The target is a Cupin 2 conserved barrel domain-containing protein from Achromobacter.

Target sequence: MALKHAAFLDVIDLRTLHCEHGEAVSVSLMKTAHMQLLQLVLPAGRGLPQHAVAGEITIHCLTGEVEVTSPAGIHQLRENQLMALAAHEPHALQGVRDATVLVTVLHAA

Starting binder sequence: MTREERRQDKLNFVFGQGRSLAQNGPELREAERLAALARAALKKSDNVDKVAGAFLNAFPNFLESQ

Predicted structure:
Amino acid sequence: MALKHAAFLDVIDLRTLHCEHGEAVSVSLMKTAHMQLLQLVLPAGRGLPQHAVAGEITIHCLTGEVEVTSPAGIHQLRENQLMALAAHEPHALQGVRDATVLVTVLHAA
Amino acid sequence: MTREERRQDKLNFVFGQGRSLAQNGPELREAERLAALARAALKKSDNVDKVAGAFLNAFPNFLESQ
């Protein structure tokens, strides 16, 4: 069952994990007309193969370590590091150590 | 674990993201439909990452809303 989205002015505590069947799972935290916030849970060795998003995004490693692969190379994000990708930039994500990640998607007008 | 079992395991994780990110019944049913199409496509493709990527590109939570 999906988590209810946060509204504007709600405080989101990114240290809270959401579980299904006893395991932390990725959730959509908030979606507005121009923005989406996702909390991803990427266990070590698990991830999202190459895909692209139609908006600009940030990838922010909250805990653990995640590897971001793009045509430009391979980038490591440790705890509290982030990077931004242009719209339509192909990328893959993989947990290097059990990781949680905040992804912000900014939709074009 | 066999090669096919590893391929299925990769897809299962990706499909799980689609289910946990779905916001309502219609999105969940679409995620399940896309997962079924992806499994069928894997029989025609050696590249599990491309099949998983196509699923991610098509899933509504990774596309702009209308």
């Amino acid at each position: 069952m999906a988590l209810k989205h946060a509204a504007f002015l709600d405080v989101i505590d990114l240290r809270t994990l959401h579980c299904e069947h006893g395991e932390a799972v990725s959730v959509s935290l908030m979606k507005t007309a121009h923005m989406q916030l996702l909390q991803l849970v990427l266990p070590a060795g698990r991830g999202l193969p190459q895909h692209a998003v139609a908006g600009e995004i940030t990838i922010h490693c909250l805990t653990g370590e995640v590897e971001v692969t793009s045509p430009a190379g391979i980038h490591q994000l440790r705890e509290n590091q982030l990077m931004a990708l242009a719209a339509h930039e192909p990328h893959a994500l993989q947990g290097v150590r059990d990781a949680t990640v905040l992804v912000t998607v900014l939709h074009a007008a | 674990m066999t090669r096919e079992e590893r391929r299925q395991d990769k897809l299962n994780f990706v499909f799980g993201q689609g289910r946990s990110l779905a916001q309502n019944g219609p999105e969940l049913r679409e995620a399940e439909r896309l997962a079924a199409l992806a499994r069928a496509a894997l029989k025609k493709s050696d590249n599990v990452d491309k099949v998983a990527g196509a699923f991610l590109n098509a899933f509504p939570n990774f596309l702009e809303s209308q």

All structures and binding effects described here are inferred by computation, not observed in experiments.

Which way does predicted affinity move with Glu64Asp? The binder's Glu64, in helix 3, rests against the target's Ala54.

Result: Essentially nowhere, so the starting design remains the running best. The shorter aspartate leaves Ala54 and only grazes the target's His107, suggesting that the Ala54 contact matters little.

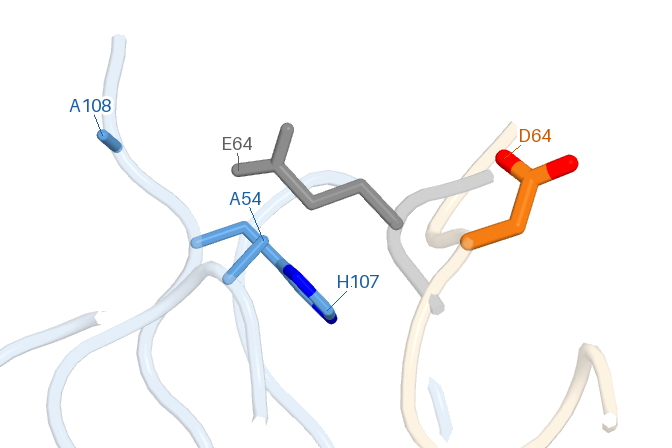
Glu64Asp near the target's Ala54, His107 and Ala108, with the old side chain gray, the new one orange and target residues blue. Each close-up shows one of several predicted models, with close polar atoms joined by dashes; only those that persist from model to model count as bonds in the text.

True or false: with Phe13Met, the binder is predicted to bind less well than the running best. Phe13, in helix 1, lies against the target's Leu42, Pro43, Arg46 and Gly47.

Result: True, far less well. No reliable bound arrangement emerges. Flexible methionine probably cannot cover this patch as a flat ring does.

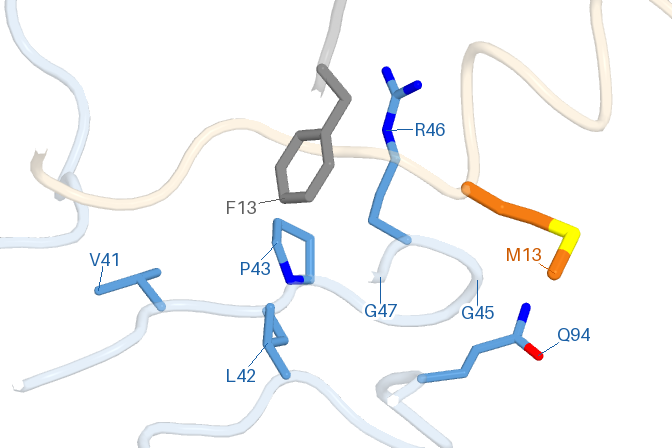
Phe13Met overlaid on the earlier pose, by the target's Leu42, Pro43, Arg46 and Gly47.

Does Leu56Pro favour or disfavour predicted binding? Leu56, in helix 3, sits against the target's Leu48 and His51.

Result: It strongly disfavours it, leaving the binder's placement uncertain. Proline likely distorts the helix while removing a useful hydrophobic contact.

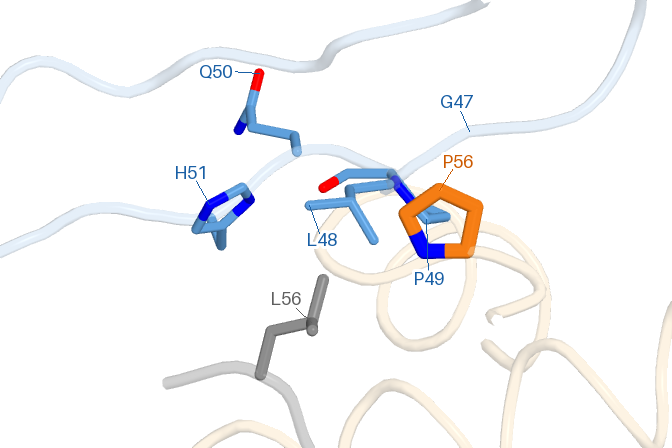
Leu56Pro overlaid on the earlier pose, by the target's Leu48 and His51.

Assume Phe13Trp, Asn57Thr and Leu63Met are introduced together. Is binding predicted to drop? Phe13 covers the target's Leu42, Pro43, Arg46 and Gly47. In helix 3, Asn57 touches the target's His51 and hydrogen-bonds to its Ala52 backbone, while Leu63 has no lasting contact.

Result: No, it is predicted to rise, and this variant becomes the running best. Trp13 covers the same patch except Pro43, Thr57 keeps the hydrogen bond but leaves His51, and Met63 brushes the target's Gln36 and His107. The broader ring may help, but no mutation can be credited individually.

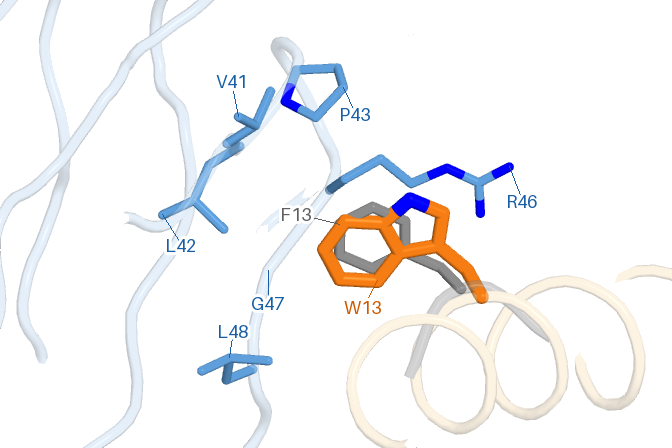
Phe13Trp beside the target's Leu42, Arg46 and Gly47.

Does Asp49Glu make this a better binder in the predictions? Asp49, in helix 3, leans on the target's Pro49.

Result: No, a worse one. Glutamate still touches that proline, and the contacts offer no clear explanation.

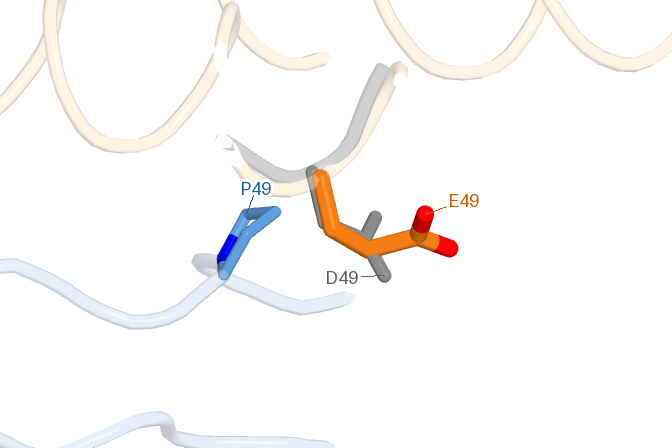
Asp49Glu beside the target's Pro49.

Do Leu21Glu, Asp49Trp and Phe62Val together cost any predicted binding? Leu21, in helix 1, touches the target's Ser26 and Val27, and Asp49 its Pro49. Phe62, in helix 3, meets the target's Leu38, His51 and Val53, with a backbone-to-backbone hydrogen bond to Ala54.

Result: Yes, a great deal, and no convincing complex forms. Burying a charge at 21, adding bulk at 49 or losing the ring at 62 could each be responsible.

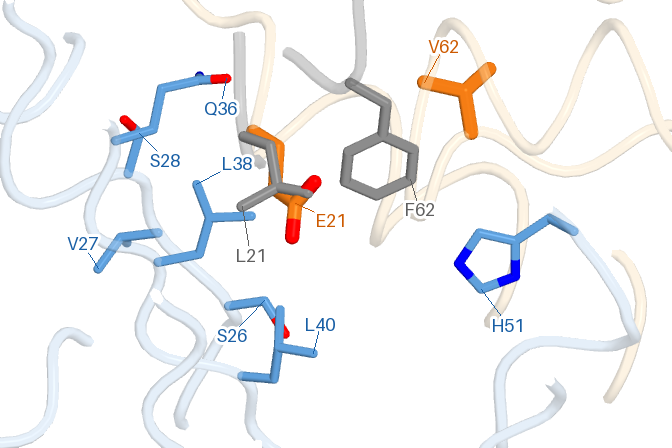
Phe62Val and Leu21Glu overlaid on the earlier pose, by the target's Ser26, Val27, Leu38 and His51.

In which direction do Ser20Ala, Glu32Arg and Asn47Ser move predicted affinity? Ser20, in helix 1, touches the target's Val25 and hydrogen-bonds to its Ser26 backbone. Glu32 (helix 2) and Asn47 (a loop) make no regular target contact.

Result: It stays about level, and the running best stands. Ala20 only skims the target's Ser26 and Val27, and the other two remain uninvolved. The serine's hydrogen bond seems dispensable, at least in this combination.

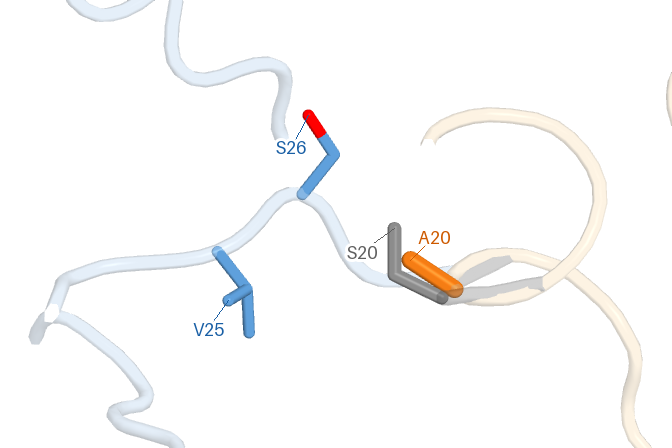
Ser20Ala beside the target's Val25 and Ser26.

True or false: Phe15Leu leaves predicted binding weaker than in the running best. Phe15, in helix 1, has no persistent contact with the target.

Result: False; predicted binding improves, making this the running best. Leucine makes no persistent contact either, so the interface does not explain the gain. The binder's own packing may benefit.

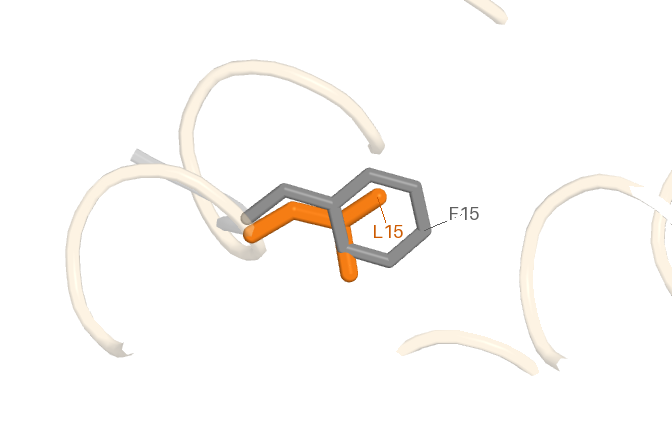
Phe15Leu, with no target residue near enough to draw.

Do Gln17Glu, Ser20Gln and Asp49Glu together favour or disfavour predicted binding? Gln17, in helix 1, hydrogen-bonds to the target's Ser26, Ser20 bonds to that residue's backbone, and Asp49 touches the target's Pro49.

Result: They disfavour it. Those interactions survive, and Gln20 adds a hydrogen bond to the target's Glu20 and contact with its Val25, but the binder's Trp13 loses Leu42. Asp49Glu was unfavourable alone, so the helix 1 mutations need not be at fault.

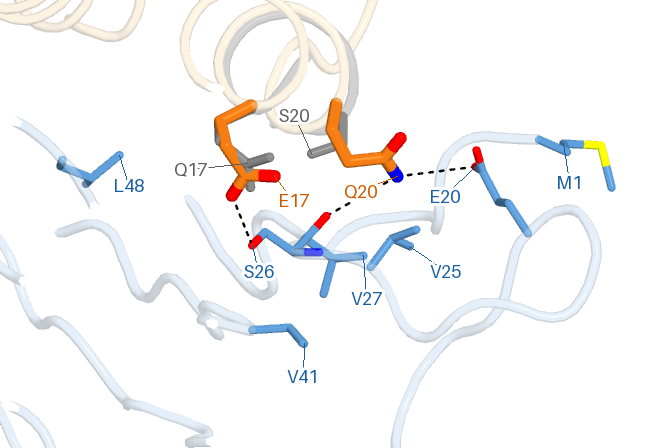
Ser20Gln and Gln17Glu near the target's Glu20, Val25 and Ser26.

Suppose Ala52Asn is introduced. Is binding predicted to drop? The binder's Ala52, in helix 3, nestles against the target's Pro49.

Result: Yes, it is predicted to drop. Asparagine keeps the contact, but a larger, polar side chain probably suits the nonpolar proline ring less well.

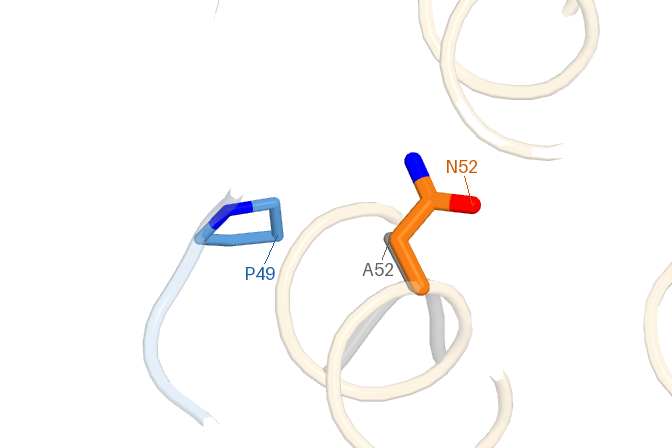
Ala52Asn beside the target's Pro49.

Is Leu21Pro expected to make a better binder? Leu21 now rests on the target's Ser26, Val27 and Leu40.

Result: No, a far worse one, with no dependable bound position. Proline lacks leucine's reach and a backbone hydrogen-bond donor, so it probably disrupts both the contact and helix 1.

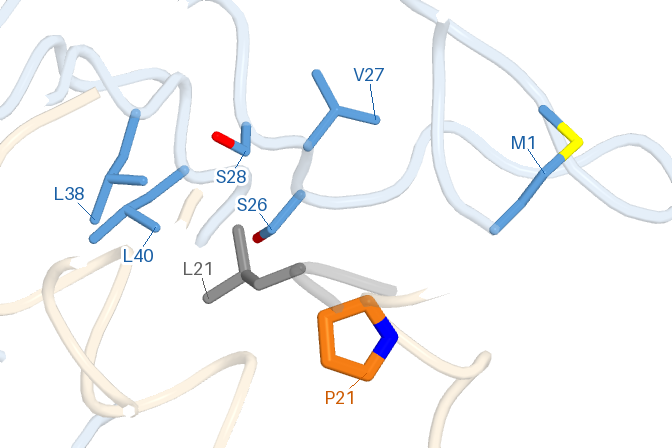
Leu21Pro overlaid on the earlier pose, by the target's Ser26, Val27 and Leu40.

Does Leu21Phe cost anything in predicted binding? It replaces the same leucine, against the target's Ser26, Val27 and Leu40.

Result: Yes, some is lost. Phenylalanine keeps those neighbours and also reaches the target's Leu38, yet the ring may be too bulky to sit comfortably. More contact need not mean a better fit.

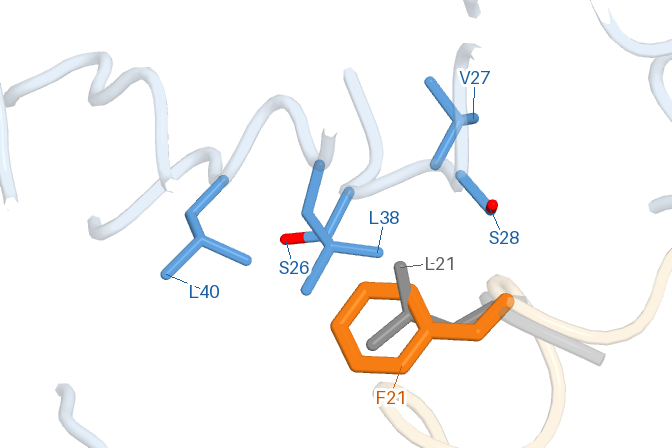
Leu21Phe among the target's Ser26, Val27, Leu38 and Leu40.

Where does predicted affinity go with Trp13Gln? Trp13 lies on the target's Leu42, Arg46 and Gly47.

Result: Sharply downward. Glutamine touches Arg46 and hydrogen-bonds to the Gly47 backbone, but the binder shifts and its Asp9 loses a salt bridge to Arg46. As with methionine, the missing aromatic surface is the likely cause.

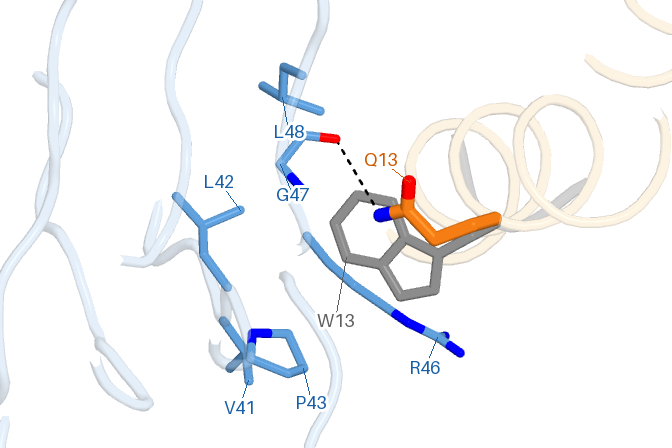
Trp13Gln beside the target's Leu42, Arg46 and Gly47.

True or false: with Leu21Ile, the modelled binder no longer binds as well as the running best. Leu21 contacts the target's Ser26, Val27 and Leu40.

Result: False; it is predicted to bind about as well, though leucine is retained. Isoleucine trades Leu40 for the target's Leu38, suggesting that either medium-sized aliphatic side chain fits.

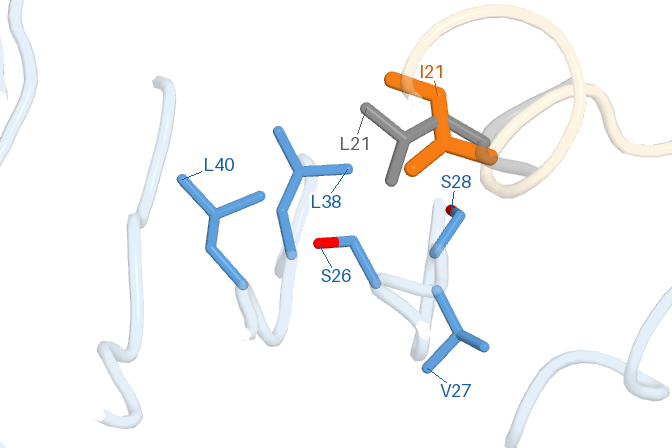
Leu21Ile among the target's Ser26, Val27, Leu38 and Leu40.

Comment on whether Pro60Phe favours or disfavours predicted binding. Pro60, in helix 3, does not consistently touch the target.

Result: It favours binding in the model, and becomes the running best. Phe60 settles against the target's His51 and Val53. The binder's Glu64 gains a hydrogen bond to the target's Ala108 backbone, though Trp13 loses Leu42. The ring probably buries more surface, and removing proline may steady the helix.

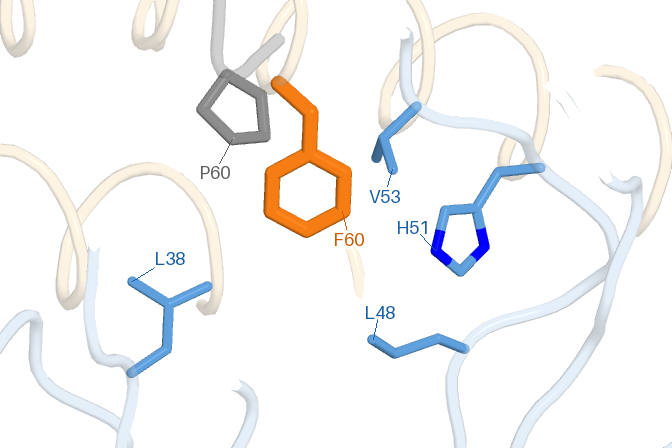
Pro60Phe beside the target's His51 and Val53.

Assume Trp13Phe, Asp49Ala and Phe60Val are made together. Is binding predicted to drop? Trp13 touches the target's Arg46 and Gly47, Asp49 its Pro49, and Phe60 its His51 and Val53.

Result: Yes, a drop is predicted. Phe13 regains Leu42 and Pro43, and Ala49 keeps Pro49, but Val60 reaches only Val53. The binder's Glu27 also loses a salt bridge to the target's Lys31. Shrinking residue 60 is a plausible cause, though it is not tested alone.

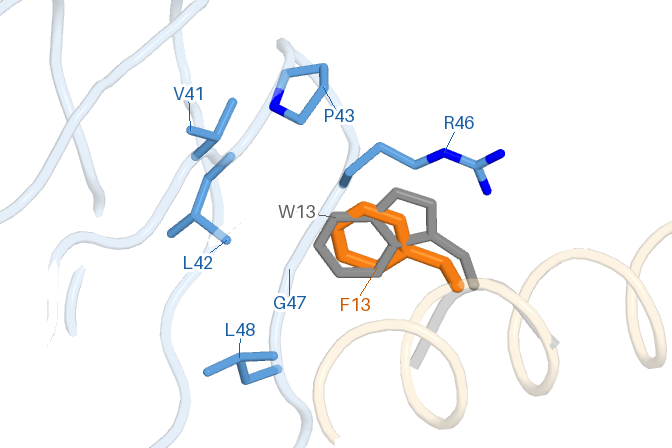
Trp13Phe beside the target's Leu42, Pro43, Arg46 and Gly47.

Does Thr57Ser give a better predicted binder? Thr57 hydrogen-bonds to the backbone of the target's Ala52.

Result: No, it is much the same, and threonine stays. Serine makes the same bond, so threonine's methyl group appears unimportant.

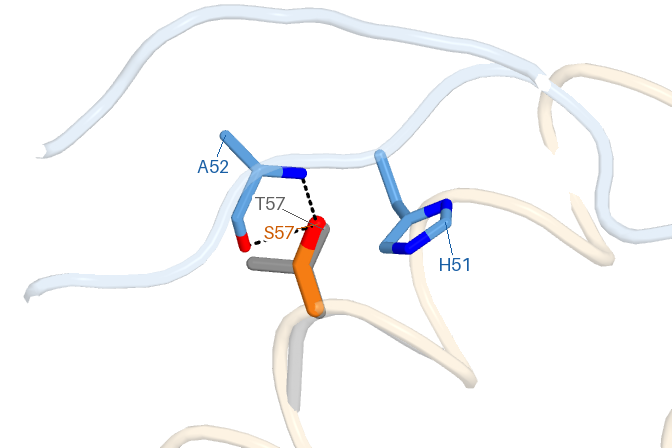
Thr57Ser beside the target's His51 and Ala52.

Does Gln23Asn cost us any predicted binding? Gln23, in the loop after helix 1, touches the target's His5 and Ser28 and hydrogen-bonds to His5.

Result: No, it holds about steady, and glutamine is kept. Asparagine preserves the His5 interactions and swaps Ser28 for a hydrogen bond to the target's Leu3 backbone, apparently an even exchange.

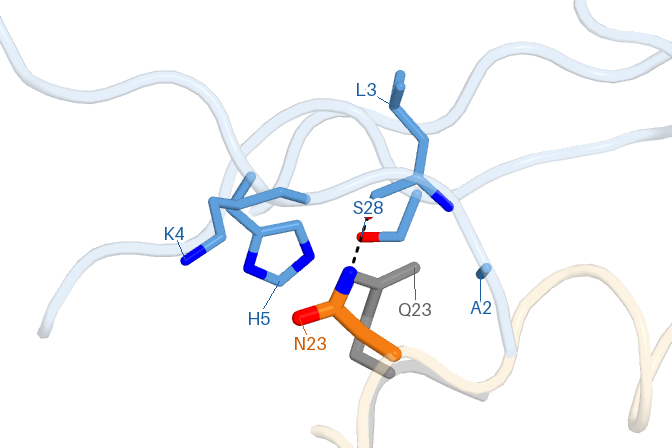
Gln23Asn near the target's Leu3, His5 and Ser28.

Which way does predicted affinity move with Leu21Pro now that Phe60 is present? Leu21 still lies on the target's Ser26, Val27 and Leu40.

Result: Steeply downward. The binder shifts and Pro21 holds no contact, while Ser20 loses the target's Val25 and Ser26, and Gln23 stops packing against its His5. Proline seems to unseat this whole stretch.

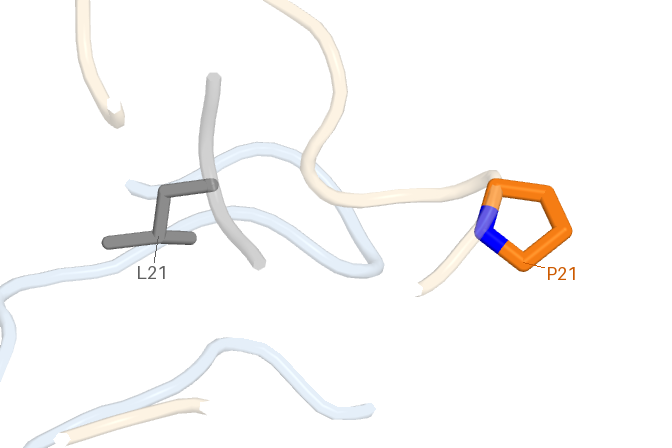
Leu21Pro, with the old binder overlaid on the new pose and no target residue near enough to draw.

The best design overall carries Phe13Trp, Phe15Leu, Asn57Thr, Pro60Phe and Leu63Met. It is predicted to bind far better than the starting design, with a confidently modelled interface.

Final binder sequence: MTREERRQDKLNWVLGQGRSLAQNGPELREAERLAALARAALKKSDNVDKVAGAFLTAFFNFMESQ

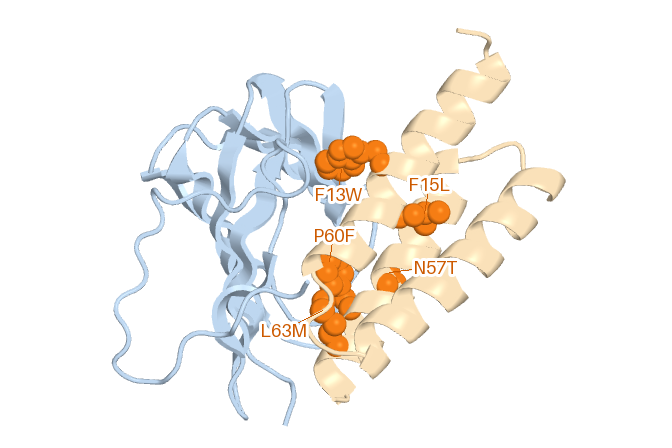
The final complex, with the target pale blue, the binder pale orange and the mutated side chains as orange spheres.

What does this target want from a binder? The predictions favour an aromatic ring at binder position 13, over the target's Arg46 and Gly47, and leucine or isoleucine at 21, against its Ser26 and Val27. In helix 3, they favour small alanine at 52 against the target's Pro49, leucine at 56 against its Leu48 and His51, and phenylalanine at 60 against its His51 and Val53. Away from the interface, leucine is preferred to phenylalanine at 15.

Polar contacts look more adaptable: threonine or serine serves at 57, and glutamine or asparagine at 23. The modelled salt bridges from the binder's Asp9 and Glu27 to the target's Arg46 and Lys31 are not tested directly. The predictions argue against proline at 21 or 56, methionine or glutamine at 13, phenylalanine at 21, glutamate at 49 and asparagine at 52.